Q: The target is a GST N-terminal domain-containing protein from Myxococcota: MIIYGASWCGPCHQAAAYLKQRGVPFIEKDIEQDGGAAREMQAKLATAGMRGGSIPVLDVRGKVLVGFDERAVDRALGQAL

The starting minibinder is: SSKKKKAKKFLKLLKKQGKKFANFANFKDFDDDFDEDPVIKNIEDAARHKRRKGGREFVRIYDEAMSQ

Backbone model:
Amino acid sequence: MIIYGASWCGPCHQAAAYLKQRGVPFIEKDIEQDGGAAREMQAKLATAGMRGGSIPVLDVRGKVLVGFDERAVDRALGQAL
Amino acid sequence: SSKKKKAKKFLKLLKKQGKKFANFANFKDFDDDFDEDPVIKNIEDAARHKRRKGGREFVRIYDEAMSQ
């Protein structure tokens, strides 16, 4: 699982905190400082048929989510509640 | 819509700086149909953070775009 974000992005940190709380392993990638990460994120958005103009962007088991929403993350993880 | 116009101006000015800010400027692609609040929030948060961390060129361009 990957979080595409930046150091200045509060909701990106909230997403990381939520996953840590849930015990879900993840990788954070800084799309501002790492051009490869930025291209990776844009490629995933394009494949999903989405346009990203904001971060965070999450890759949850191949599901691409724009923005941080706990319920959307839980659904993508397959932890239906 | 005044914030959206200033955000577009900022991104245009960032792109004028060449490759230095390309990752930020190209990522924040505006679309007329797009909800502007998340993109504007990202820009505002970035400027606030960089003002503290010494990103003076980014902040100078931001302040220029927001002044008019």
């Amino acid at each position: 699982m990957i979080i595409y974000g930046a150091s200045w992005c509060g909701p990106c940190h909230q997403a990381a905190a939520y996953l840590k709380q849930r015990g879900v392993p993840f990788i954070e990638k800084d799309i501002e400082q790492d051009g490869g990460a930025a291209r990776e994120m844009q490629a995933k958005l394009a494949t999903a048929g989405m346009r990203g103009g904001s971060i965070p962007v999450l890759d949850v088991r191949g599901k691409v989510l724009v923005g941080f929403d706990e319920r959307a993350v839980d659904r993508a993880l397959g932890q239906a509640l | 819509s005044s914030k959206k116009k200033k955000a577009k101006k900022f991104l245009k000015l960032l792109k004028k700086q060449g490759k230095k800010f390309a990752n930020f400027a190209n990522f924040k692609d505006f679309d007329d149909d797009f909800d502007e609040d998340p993109v504007i929030k990202n820009i505002e948060d970035a400027a606030r953070h960089k003002r503290r961390k010494g990103g003076r060129e980014f902040v100078r361009i931001y302040d220029e775009a927001m002044s008019q």

A: Every structure and outcome here is a computed prediction, not a laboratory measurement.

Q: The first trial is P38->Y/A46->M. In the binder's third helix, P38 grazes target S54 and A46 rests against target W8. How would you describe the impact on binding?

A: Negative, by prediction. No reliable pose emerges, so contacts cannot explain it. The starting design remains the current lead.

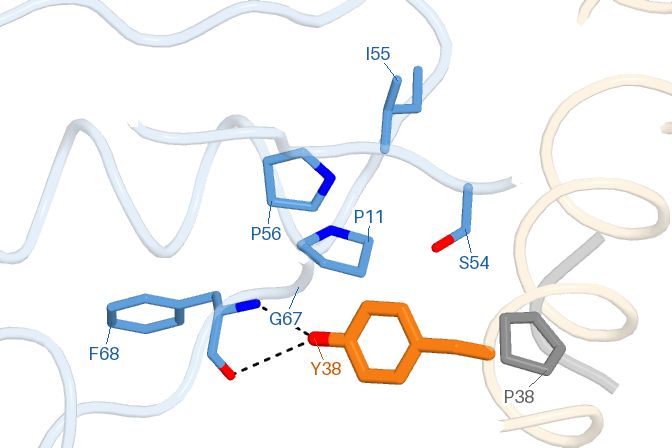
P38->Y near target P11 and S54, with the old side chain gray, the new orange and target residues blue. In every panel, a dashed line is a polar contact in that particular model; the description keeps to bonds found in a majority of the models.

Q: Binder F27, in the second helix, contacts target I31, M41 and the G53–I55 loop. Third-helix H49 touches target W8 and hydrogen-bonds to S7. Does F27->Y/H49->Y bind better?

A: No, predicted binding is about the same. Y27 adds target Q42, while Y49 keeps both neighbors without the hydrogen bond. Neither replacement is kept.

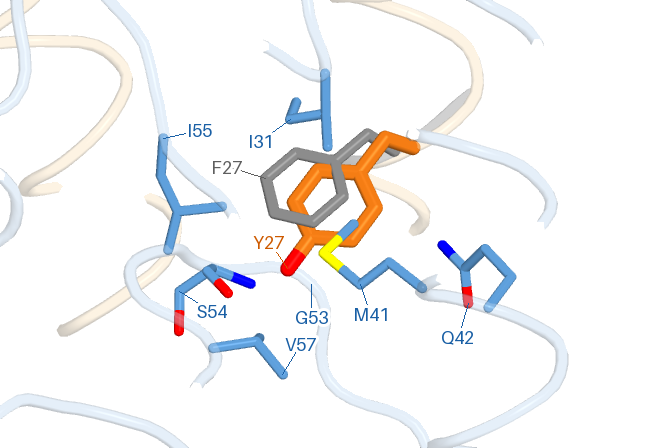
F27->Y beside target I31, M41 and Q42.

Q: Binder loop residue K28 skims target W8 and G53–I55. Is K28->F/H49->Y likely to hurt?

A: No, the modelled interaction holds roughly steady, and the current lead stays. F28 settles against target W8 and I55, and Y49 again lacks its hydrogen bond. Gains at target R51 may offset losses at E32.

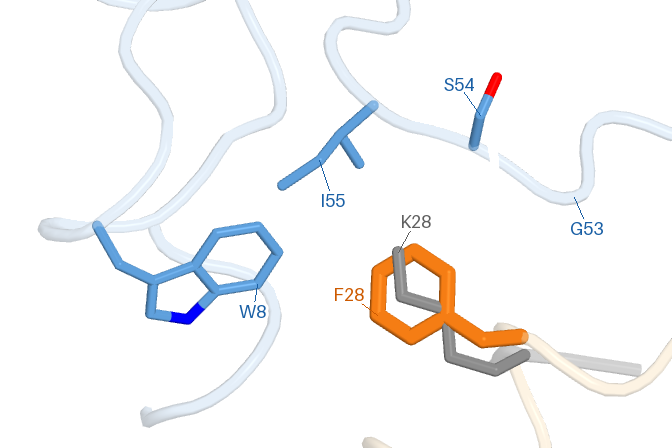
K28->F beside target W8 and I55.

Q: Is the binder improved by combining F27->Y/K28->F?

A: It appears so in the prediction, and this becomes the current lead. Y27 hydrogen-bonds to the backbone of target G53 and S54, while F28 lies against W8, S54 and I55. Binder K41 and D45 also engage. Neither replacement helped alongside H49->Y, so they may cooperate, or H49->Y may have masked a benefit.

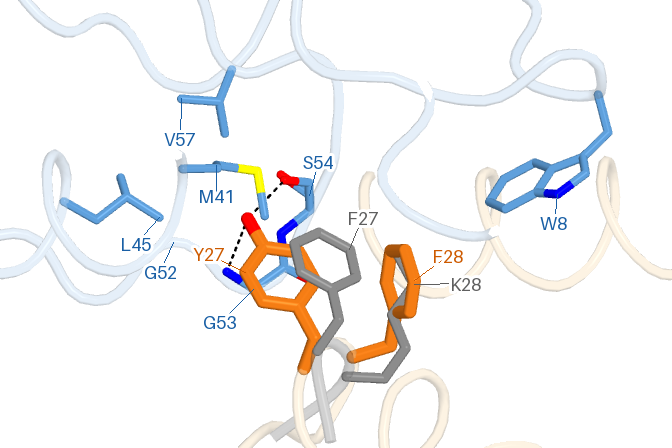
F27->Y/K28->F among target W8, M41, G53 and S54.

Q: Binder F28 and third-helix N42 both touch target W8, and N42 hydrogen-bonds to the backbone of target I55. What is the impact of F28->T/N42->W?

A: Strongly negative, the prediction suggests, with no dependable pose. Threonine may cover too little, or tryptophan may crowd a site suited to a small amide.

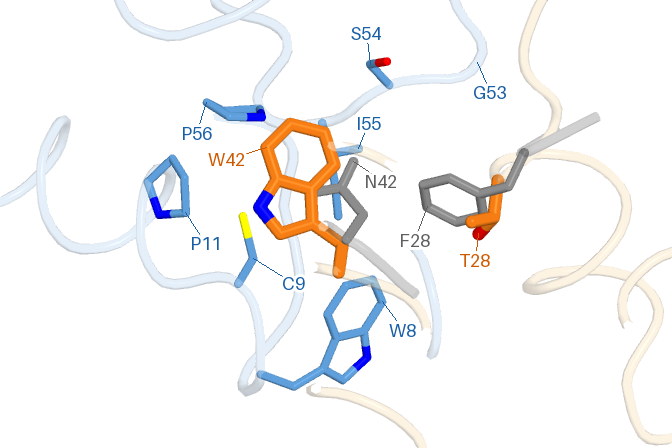
F28->T/N42->W near target W8 and I55.

Q: Does F28->Q/P38->A bind better, replacing the ring on target W8 and the proline grazing S54?

A: No, predicted binding is worse. Both new residues only brush the target, and binder D45 loses its contacts. Losing the aromatic face is a plausible cause.

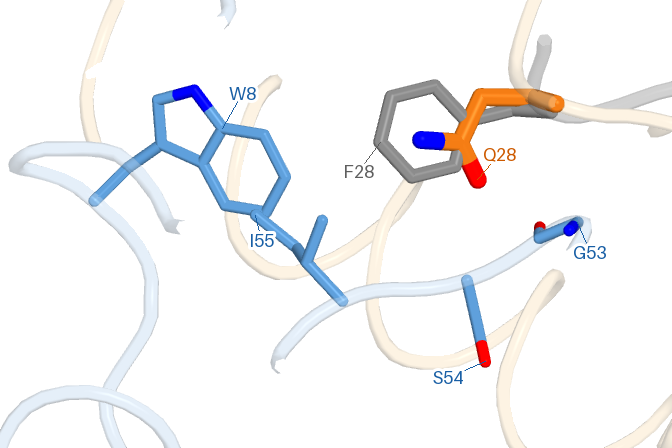
F28->Q beside target W8 and S54.

Q: On the binder's third helix, K41 touches target P11 and A46 touches W8. Is K41->I/A46->E likely to hurt?

A: Yes, it is expected to hurt badly. The pose is uncertain, though E46 might repel nearby target E32.

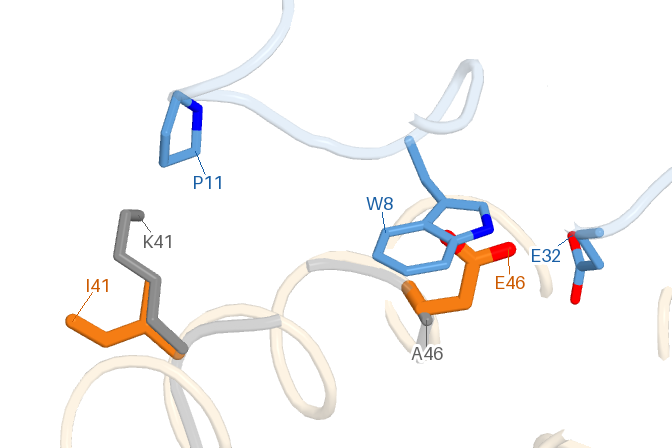
K41->I/A46->E laid onto the earlier pose, near target W8, P11 and E32.

Q: Further along that helix, D45 touches target W8 and hydrogen-bonds to G10's backbone, while K50 forms a salt bridge with target E32. Is D45->K/K50->R an improvement?

A: It appears not; computed binding worsens sharply, without a trustworthy pose. The charge reversal is the likelier culprit, but it is not isolated.

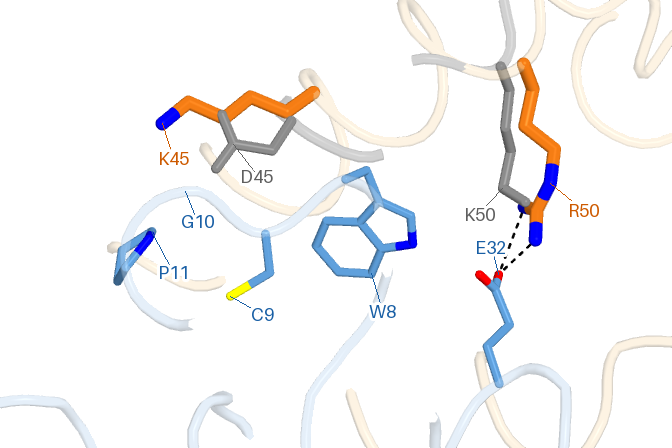
D45->K/K50->R near target W8, G10 and E32.

Q: Binder F24, in the second helix, touches target W8, as D45 does. How would you describe the effect of F24->Y/D45->E?

A: Negative, as modelled. Y24 leaves W8 and only grazes target E32. E45 keeps W8 but loses the G10 bond, perhaps because it is too long.

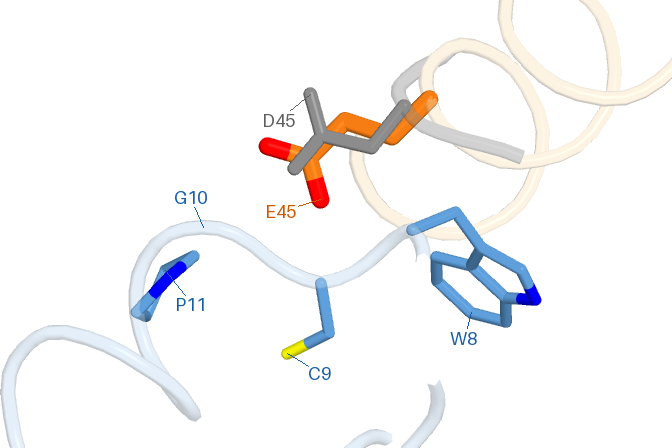
D45->E beside target W8 and G10.

Q: Binder H49 now rests on target W8, and K50 pairs with E32. Does H49->Y/K50->Y bind better?

A: No, it is predicted to bind worse. Both tyrosines touch W8, but the salt bridge becomes a hydrogen bond and binder D45 loses target G10. Extra rings apparently cannot compensate.

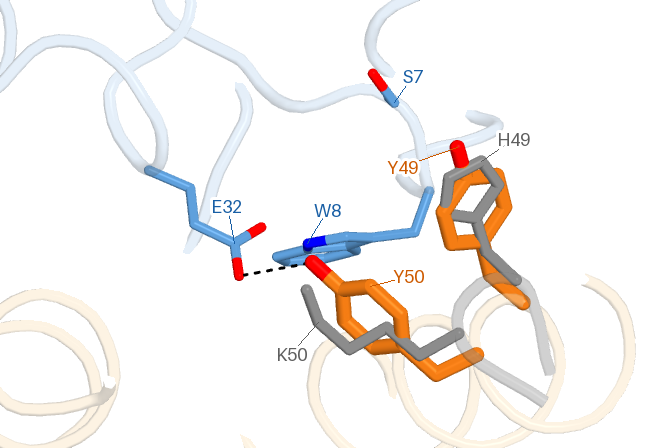
H49->Y/K50->Y beside target S7, W8 and E32.

Q: With binder F24 on target W8 and Y27 bonded to the target loop, is F24->Y/Y27->F likely to hurt?

A: Yes, the predicted interaction weakens. Y24 hydrogen-bonds to target E32, but F27 loses G53 and S54, plausibly for lack of a hydroxyl.

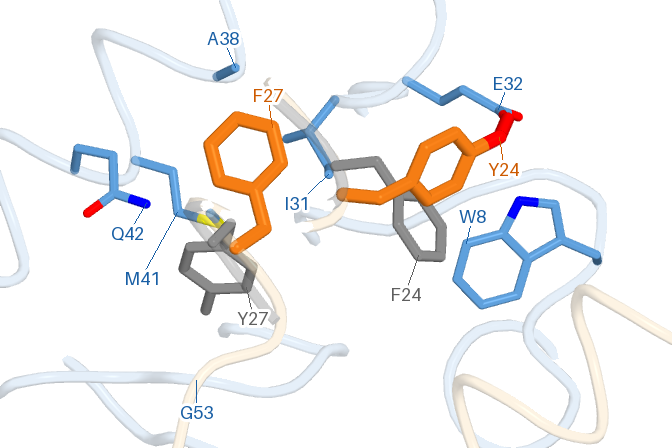
F24->Y/Y27->F among target W8, E32 and M41.

Q: Binder loop residue K19 has no lasting target contact. Is the binder improved by K19->N/Y27->F?

A: It appears not; modelled binding worsens. N19 stays uninvolved, and F27 touches the target loop without hydrogen-bonding to it. This again suggests that the hydroxyl matters.

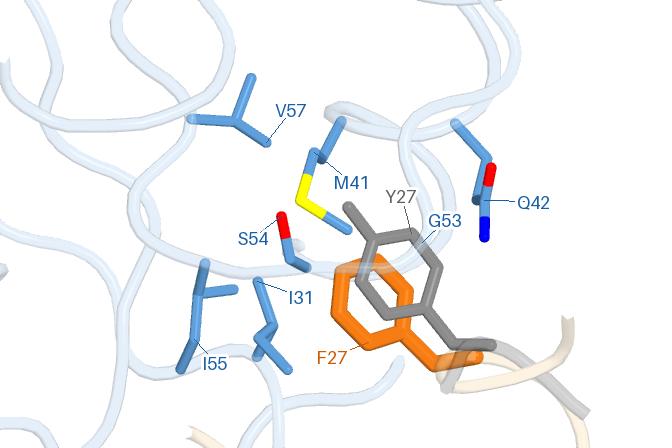
Y27->F beside target M41, Q42, S54 and I55.

Q: Binder A46 and H49 both contact target W8. What impact does A46->K/H49->R have?

A: A negative one, by prediction. Both keep W8, but K46 pairs with target E32 while binder K50 loses it, so the lysines may compete for one partner.

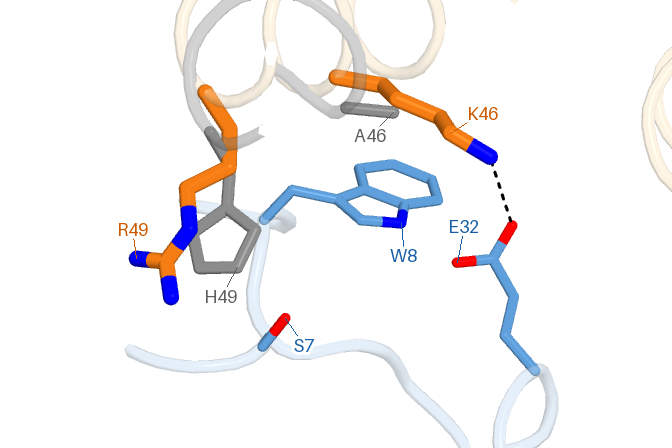
A46->K/H49->R near target S7, W8 and E32.

Q: In the binder's loop, F28 covers target W8, S54 and I55, and F34 covers R51 and G52. Does F28->K/F34->I bind better?

A: No, expected binding is worse. K28 retains only W8, I34 retains only R51, and binder D45 disengages. A flexible lysine probably cannot span the surface as the ring does.

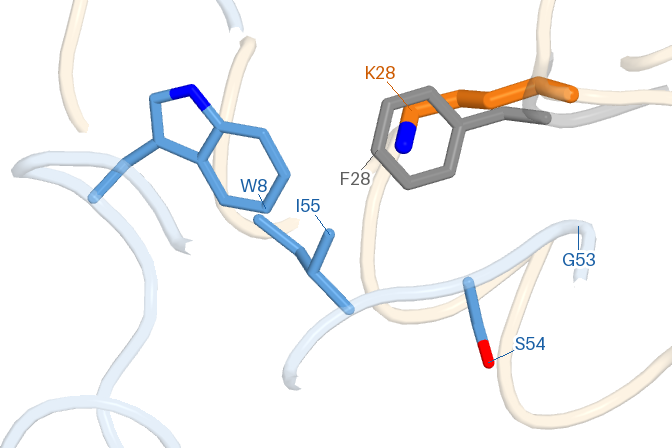
F28->K beside target W8, S54 and I55.

Q: Binder L13, in the first helix, makes no consistent target contact, whereas F34 lies on target R51 and G52. Is L13->K/F34->A likely to hurt?

A: No, it is predicted to help, and becomes the current lead. Neither new residue holds a target contact, although F28 gains target I31. The contacts do not clearly explain the gain.

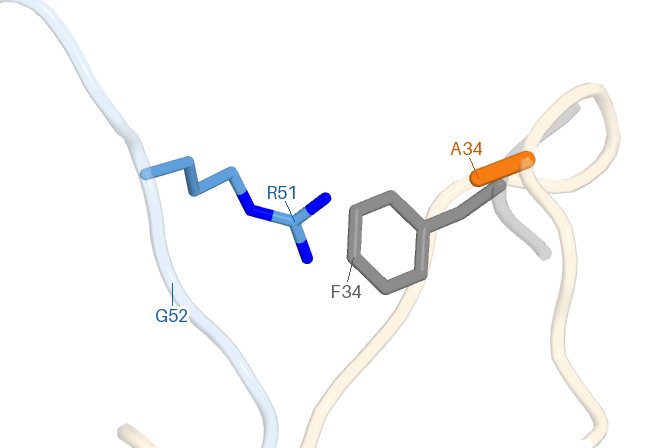
F34->A near target R51 and G52.

Q: Binder F28 now touches target W8, I31, S54 and I55, and neighboring D29 has a backbone hydrogen bond with target R51. Does F28->M/D29->E improve things?

A: Apparently not; predicted binding worsens. E29 gains a salt bridge to R51 and a backbone bond with target G53, but M28 keeps only W8. The lost packing may outweigh those gains.

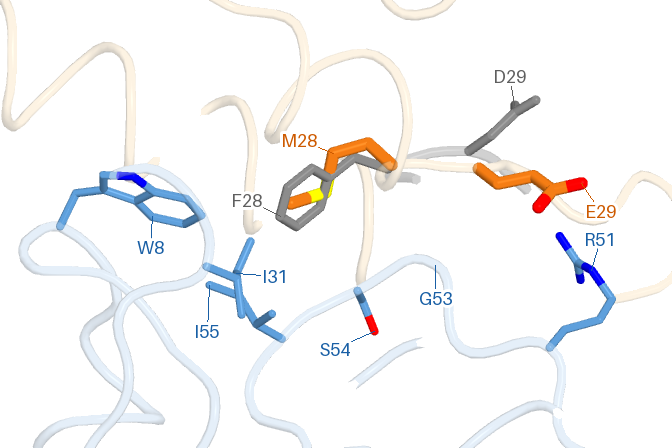
F28->M/D29->E among target W8, R51 and G53.

Q: Binder Y27 spans the target's M41 helix and G52–S54 loop, while A46 meets target W8. How would you describe the impact of Y27->E/A46->E?

A: Severely negative in the prediction, with no credible pose. Both charges would sit beside nonpolar side chains, which is probably costly.

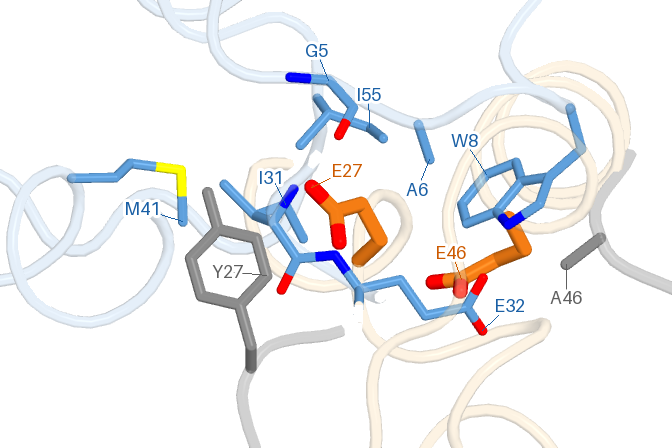
Y27->E/A46->E laid onto the earlier pose, near target W8, E32 and M41.

Q: In the binder's third helix, E36 has no stable target contact and P38 grazes target S54. Does E36->D/P38->L bind better?

A: Yes, predicted binding is far better, and both replacements are kept. D36 stays off the target, while L38 nestles against target P11 and S54. Binder D29 gains a salt bridge to target R51 and a backbone bond with G53. Leucine plausibly fills space that proline left open, though it is not tested alone.

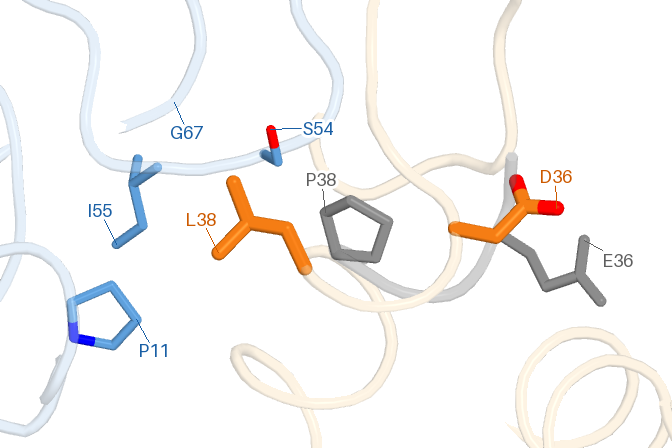
E36->D/P38->L near target P11 and S54.

Q: Which design is best overall?

A: The one carrying L13->K/F27->Y/K28->F/F34->A/E36->D/P38->L. Its interface is confidently modelled, and it is predicted to bind far better than the start: SSKKKKAKKFLKKLKKQGKKFANFANYFDFDDDADDDLVIKNIEDAARHKRRKGGREFVRIYDEAMSQ

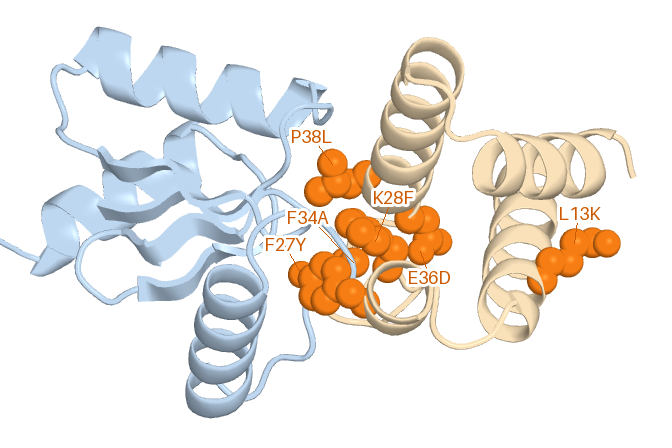
The final complex, with the target pale blue, the binder pale orange and changed side chains as orange spheres.

Q: What does this target want from a binder?

A: The predictions favor surrounding target W8 and hydrogen-bonding to the target's loop backbone. Binder F24, F28, D45, A46 and H49 gather around W8. Tyrosine at binder position 27, together with phenylalanine at 28, supplies both packing and bonds to target G53 and S54, while leucine at 38 reaches target P11.

Short polar side chains suit the backbone sites, with binder N42 bonding to target I55 and D45 to target G10. Complementary charges pair binder D29 and D31 with target R51, and K50 with target E32. Binder position 34 needs no large ring.

Because replacements came in pairs, individual blame is tentative. Still, the predictions disfavor removing the binder's Y27 hydroxyl or F28 ring, putting tyrosine at 24, enlarging A46 or N42, and replacing D45 or K50.